Scientist: The target is an ArsR/SmtB family transcription factor from Fructobacillus, possibly one domain of it: MDKVTRAELVQLFKILASEKRLAILDKLSNRAYTVNELGEELQIEQSVLSHQLRRLRDEQVVQIEKTGRQVHYMLKDEHLSDLLDSAMDHGKHVTRQPI

The starting binder is an antibody Fv, its heavy (HC) and light (LC) chains each numbered sequentially: VH: DVQLQESGPSLVKPSQTLSLTCSVTGDSVNSVYWSWIRKFPGNRLEYMGYVWQDGSTAYNPSLKSRISITRDTSKNQYYLDLNSVTTEDTATYYCANSIMEYWGQGTLVTVSA VL: DIVLTQSPATLSVTPGNSVSLSCRASQSVNVFLHWYQQKSHESPRLLIKYAKFRASGIPSRFRGRGRGTRFRLSINSVETEDFGMYFCQQFYDDHYTFGGGTKLEIK

Modelled complex:
């Protein structure tokens, strides 16, 4: 693994190291969401949620798509979706099957 | 869960205004706008437009000169007015919530002389 | 207008067999496409949201896929209750449009 790739991976994992951001990304791994939908489902106050989404977008983890008057958030690409799914599966395995 | 029901006349004469009411009951925490849709004979669906909870609207461009969608939030009712109807406006009319997860039963409106 | 073209117009199938319905958009709608079922004398029923996400209460035999301009709805092991009309609908902009529909009927 070259130095550029390693540095980018370190940055990615730093962005992912947040309970709120992981909760948001868990939802987005399933489908695109509006801010209102995320706020309702995650019970996160809108201004806090908007801040977290801004950080995720600035770091290229999520993207936006304007759909008429609504704005949807979604994962930047399918590789991120696969990574998050694998990470979540691993987390469940470790906590449920300690060996 | 939401329940929607359309009401209004089943017969309208050409050149008149078609007026329908959508009555909404139940829990709708995720509904932020309300839509009108119609189904023509031959199974063609047409989206007519919506009214947002703040009262703003968006209309199908082909209907924009004839359509008005309004609301009365105190009654939880949403209204469709379609002016200057012709026989081509004969259809089953539906109201629906935001993502069209909940639809009314539909009301057939026939336009004939 | 974003035009949605559904094919075939009619699909005859024996219960237990599997089918695939096509919806093609005249321009990219990303994943902003829904699928609906309408049985005779019933209101439309939301099946699939955002191209692939099953709506609440929809059996797993219904699967959506696609992105951009090409979408498919698959029904594995068709049951007698599945016969009726199927429509795709885009919500990429505020001018929502529906496809012309596919009629699923018993062979």

Where does it sit?

Colleague: The HC CDR-H2 loop gathers around target loop residue R69, where HC D54 forms a salt bridge. The LC covers target strand residues E65, T67 and H72 and loop residues R31 and A32. All structures and binding effects here are computed, not measured.

Scientist: LC D94, in CDR-L3, rests on target G68 and hydrogen-bonds to the R69 backbone. Does LC D94Y raise, lower or preserve binding?

Colleague: It lowers predicted binding sharply, and no reliable pose emerges. A bulky ring may fit poorly against this target loop.

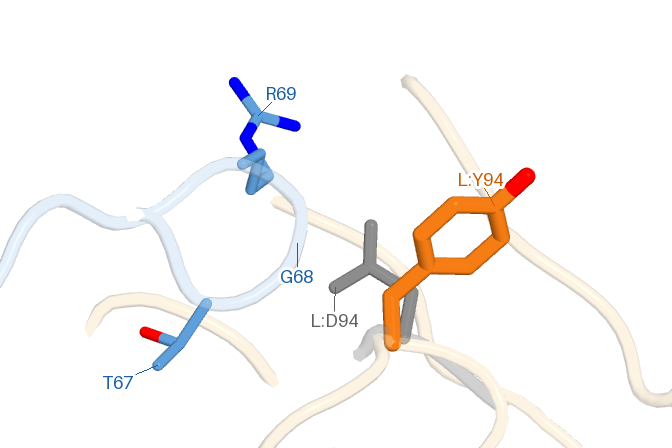
LC D94Y overlaid on the earlier pose near target T67, G68 and R69, with the old side chain gray, the new one orange and the target blue. Throughout, dashed lines are the polar contacts of just the one model drawn; the text follows the consensus of the predictions, so the two can differ.

Scientist: HC S56, in CDR-H2, hydrogen-bonds to target R69. What is the impact of HC S56N?

Colleague: Predicted binding strength falls steeply, and the model cannot place the binder with confidence. Asparagine can also hydrogen-bond, so the contacts leave this unexplained.

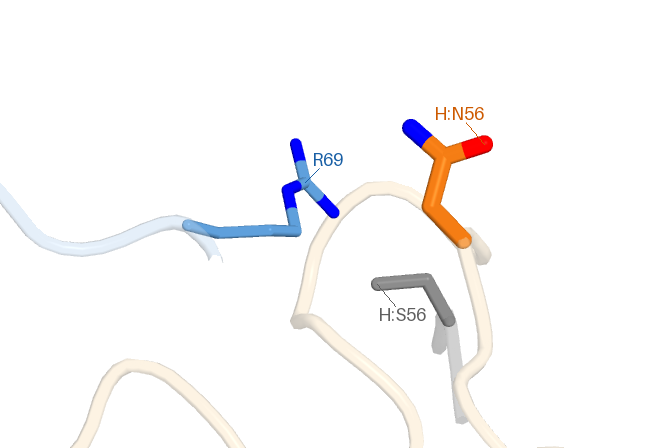
HC S56N beside target R69.

Scientist: LC F53, in CDR-L2, lies against target R31. Is the effect of LC F53A positive, negative or null?

Colleague: Positive, in the prediction, so it enters the working design. Alanine still meets R31, although LC D94 loses its hydrogen bond to the target backbone. The ring may have been more bulk than this spot needs.

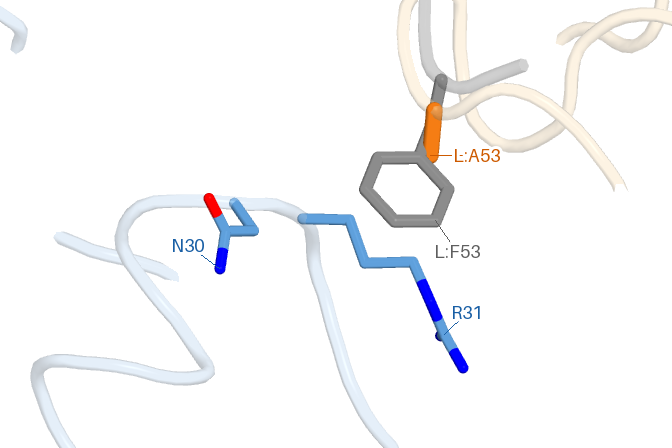
LC F53A beside target N30 and R31.

Scientist: Its neighbor LC K52 grazes target S29 and N30. If the working design acquires LC K52T, which way does binding move?

Colleague: Downward, most likely, so lysine stays. Threonine brushes only N30 and is probably too short to reach further along that helix end.

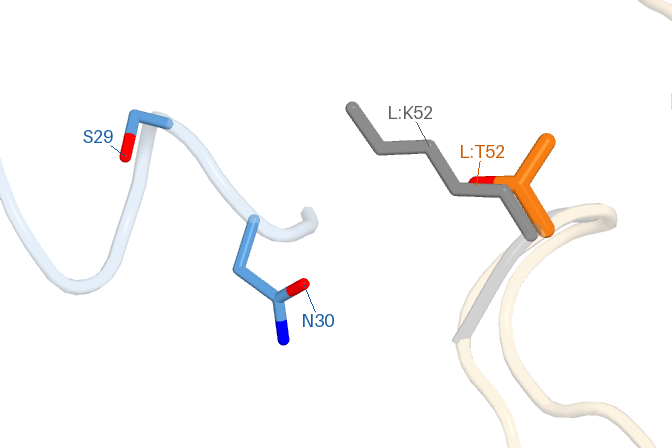
LC K52T beside target S29 and N30.

Scientist: LC Y50, also in CDR-L2, presses against target R31, A32 and H72 and hydrogen-bonds to H72. Does LC Y50H raise, lower or preserve binding?

Colleague: It lowers modelled binding greatly, leaving no dependable pose. The smaller, more polar histidine presumably cannot both cover that surface and reach H72.

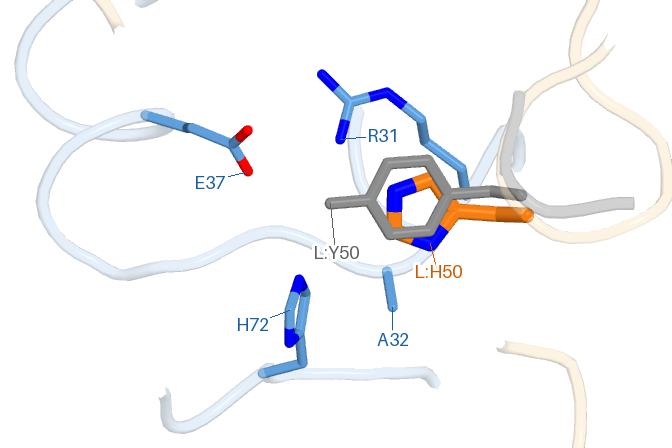
LC Y50H among target R31, A32, E37 and H72.

Scientist: LC F32, in CDR-L1, lies across target E65, T67 and H72. How does LC F32Q affect binding strength?

Colleague: It is predicted to decrease drastically, with the pose uncertain. A flexible amide is probably a poor substitute for a flat, nonpolar ring on these strands.

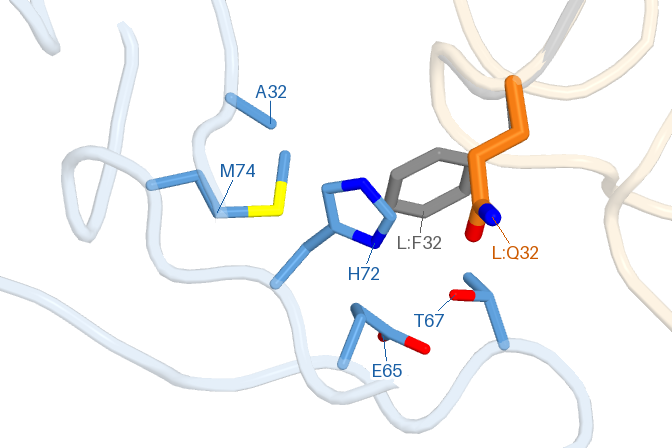
LC F32Q overlaid on the earlier pose near target A32, E65, T67, H72 and M74.

Scientist: HC W52, in CDR-H2, sits against target R69 and Q70. Is HC W52Y positive, negative or null for affinity?

Colleague: Negative, as computed, and tryptophan stays. Tyrosine keeps R69 but loses Q70, suggesting that the larger ring system is needed to span both.

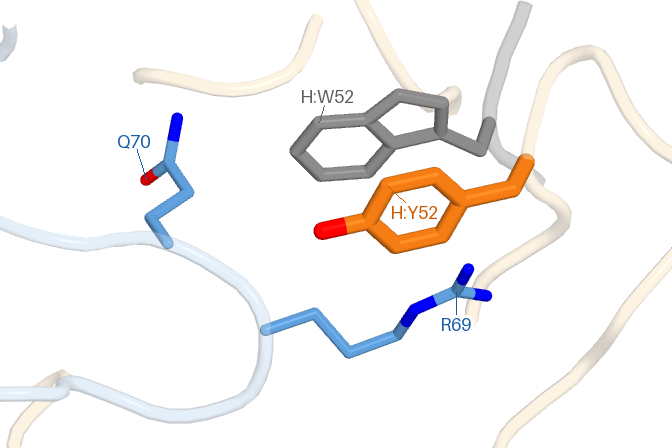
HC W52Y beside target R69 and Q70.

Scientist: HC S56 still has its hydrogen bond to target R69. With HC S56Y, where would binding go?

Colleague: Upward, the predictions say, and the working design takes it. Tyrosine replaces the hydrogen bond with packing against R69, while LC D94 loses its packing on target G68. An aromatic face suits arginine's flat, charged end, which may be what serine and asparagine lack.

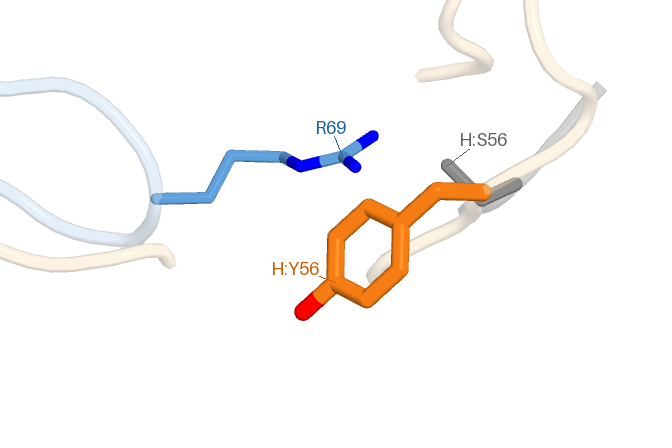
HC S56Y beside target R69.

Scientist: HC Y33, in CDR-H1, only skims target Q70. Does HC Y33Q raise, lower or preserve binding?

Colleague: It lowers expected binding, so tyrosine remains. Glutamine makes no lasting target contact. So light a touch hardly explains the drop, though the ring may support neighboring loops.

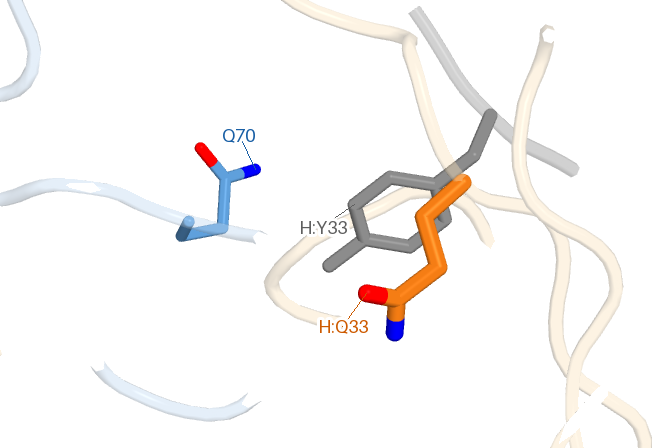
HC Y33Q beside target Q70.

Scientist: LC F91, in CDR-L3, lightly touches target T67 and H72. What is the impact of LC F91L?

Colleague: Predicted binding strength is essentially unaffected, and the working design keeps phenylalanine. Leucine grazes only T67, and the packing on target A32 passes from LC Y50 to LC F32. Either hydrophobic side chain seems adequate.

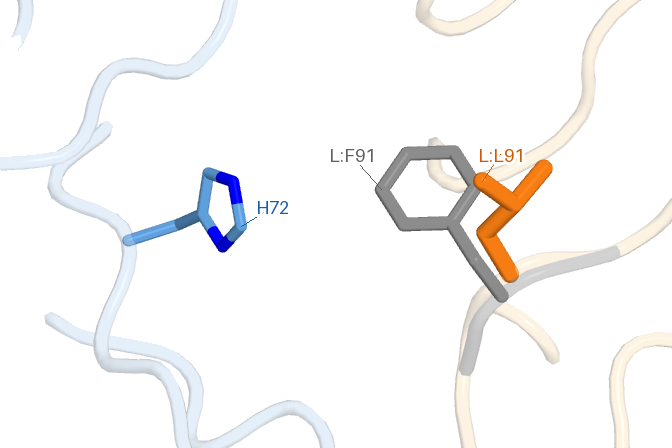
LC F91L near target H72.

Scientist: LC N30, in CDR-L1, hydrogen-bonds to target E65 in the working design. Is LC N30T positive, negative or null?

Colleague: Negative in the model, so it is dropped. Threonine only brushes E65, probably because its hydroxyl cannot reach the carboxylate as the amide does.

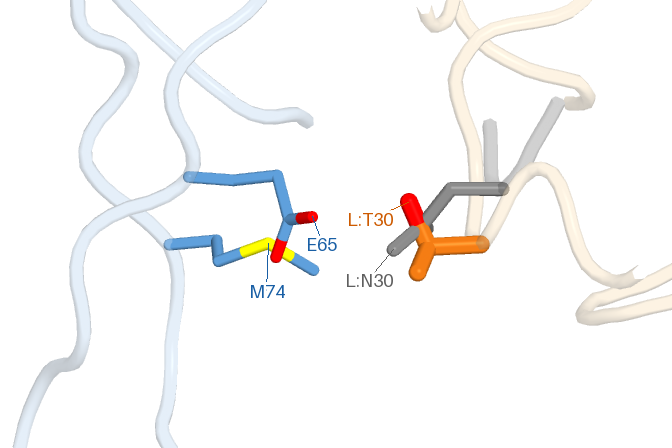
LC N30T near target E65 and M74.

Scientist: Back to HC W52, lying against target R69 and Q70. Which way would HC W52Q move binding?

Colleague: Far downward, by prediction. Glutamine hydrogen-bonds to R69 but gives up the packing on both residues. Tryptophan, then tyrosine, then glutamine: the order suggests that aromatic area matters here.

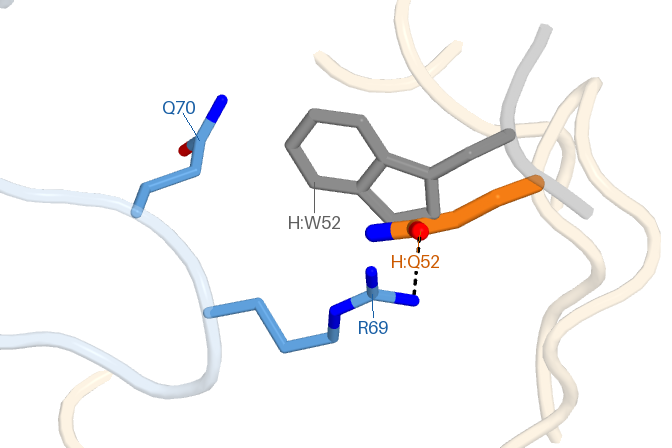
HC W52Q beside target R69 and Q70.

Scientist: HC N30, in CDR-H1, grazes target E40, and HC I99, in CDR-H3, grazes target E37. Does HC N30T+I99N raise, lower or preserve binding?

Colleague: It raises computed binding, and both substitutions carry forward. HC T30 has no persistent target contact, and HC N99 still just touches E37. A polar amide may suit that acidic helix, but the contacts show no clear cause, and neither substitution can be credited alone.

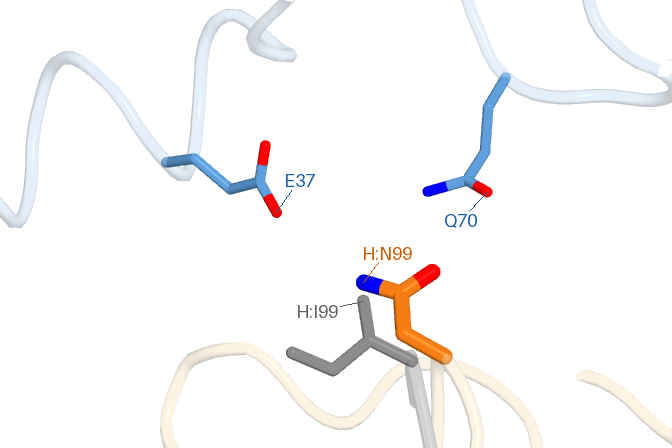
HC I99N near target E37 and Q70.

Scientist: HC V32, in CDR-H1, has no regular target contact, while LC Y92, in CDR-L3, packs against target E65 and hydrogen-bonds to it. What is the impact of HC V32E+LC Y92I?

Colleague: Predicted binding strength decreases, so neither is kept. HC E32 brushes target N36, and LC I92 makes only light contacts from target E65 through G68. This step alone cannot apportion the loss.

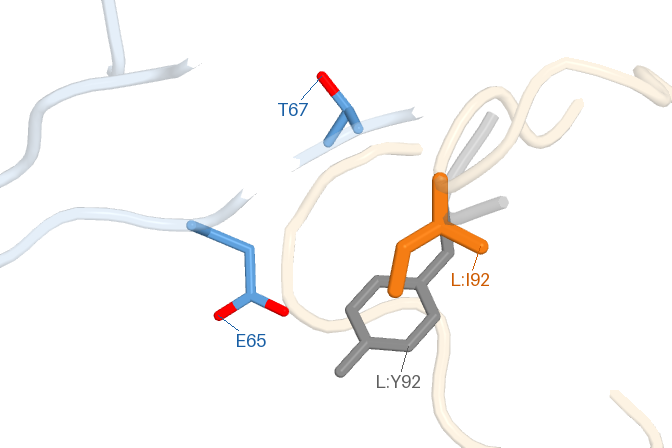
LC Y92I, from the paired substitution, beside target E65 and T67.

Scientist: LC Y92 thus retains its packing and hydrogen bond with target E65. Is LC Y92I alone positive, negative or null?

Colleague: Roughly null, as predicted, and tyrosine stays. Isoleucine makes the same light contacts, so the hydrogen bond looks dispensable. That implicates HC V32E in the previous step, perhaps because it brings negative charge toward target E37 and E40.

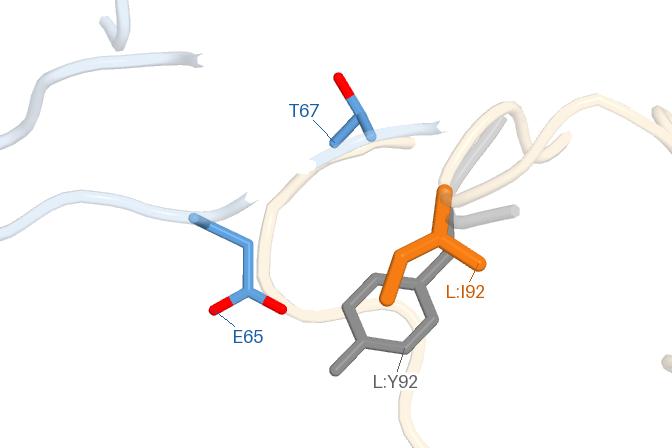
LC Y92I alone, beside target E65 and T67.

Scientist: Which design is best overall?

Colleague: The one with HC N30T+S56Y+I99N and LC F53A. Its predicted binding is far better than at the start, with moderate confidence in the interface: VH: DVQLQESGPSLVKPSQTLSLTCSVTGDSVTSVYWSWIRKFPGNRLEYMGYVWQDGYTAYNPSLKSRISITRDTSKNQYYLDLNSVTTEDTATYYCANSNMEYWGQGTLVTVSA VL: DIVLTQSPATLSVTPGNSVSLSCRASQSVNVFLHWYQQKSHESPRLLIKYAKARASGIPSRFRGRGRGTRFRLSINSVETEDFGMYFCQQFYDDHYTFGGGTKLEIK

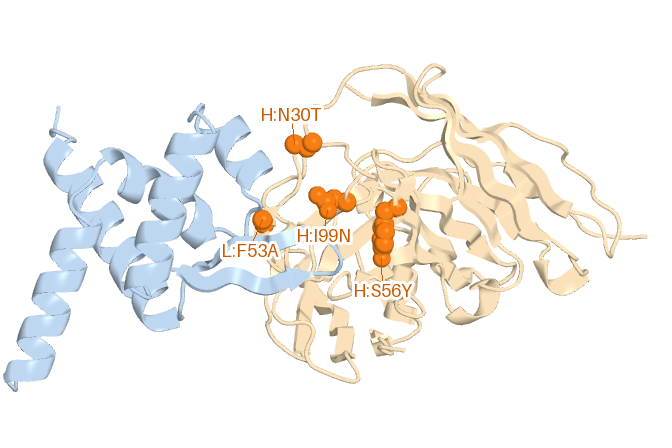
The final complex, with the target pale blue, the binder pale orange and the side chains that differ from the start as orange spheres.

Scientist: What does this target want from a binder?

Colleague: The predictions favor aromatic surface in two places. Around target R69, that means tryptophan at HC 52 and tyrosine at HC 56, beside the HC D54 salt bridge. Over the target strands and the R31–A32 loop, it means LC F32 and LC Y50.

At the edges, they favor a small residue at LC 53, an amide at LC 30 for target E65, and lysine at LC 52, which in the final model hydrogen-bonds to the target S29 backbone. They also favor retaining HC Y33 and taking HC T30 and N99 together, while LC 91 and 92 each tolerate the aliphatic replacement tried.

They weigh against smaller or more polar replacements for the central rings, asparagine at HC 56, tyrosine in place of LC D94 and, probably, an acid at HC 32.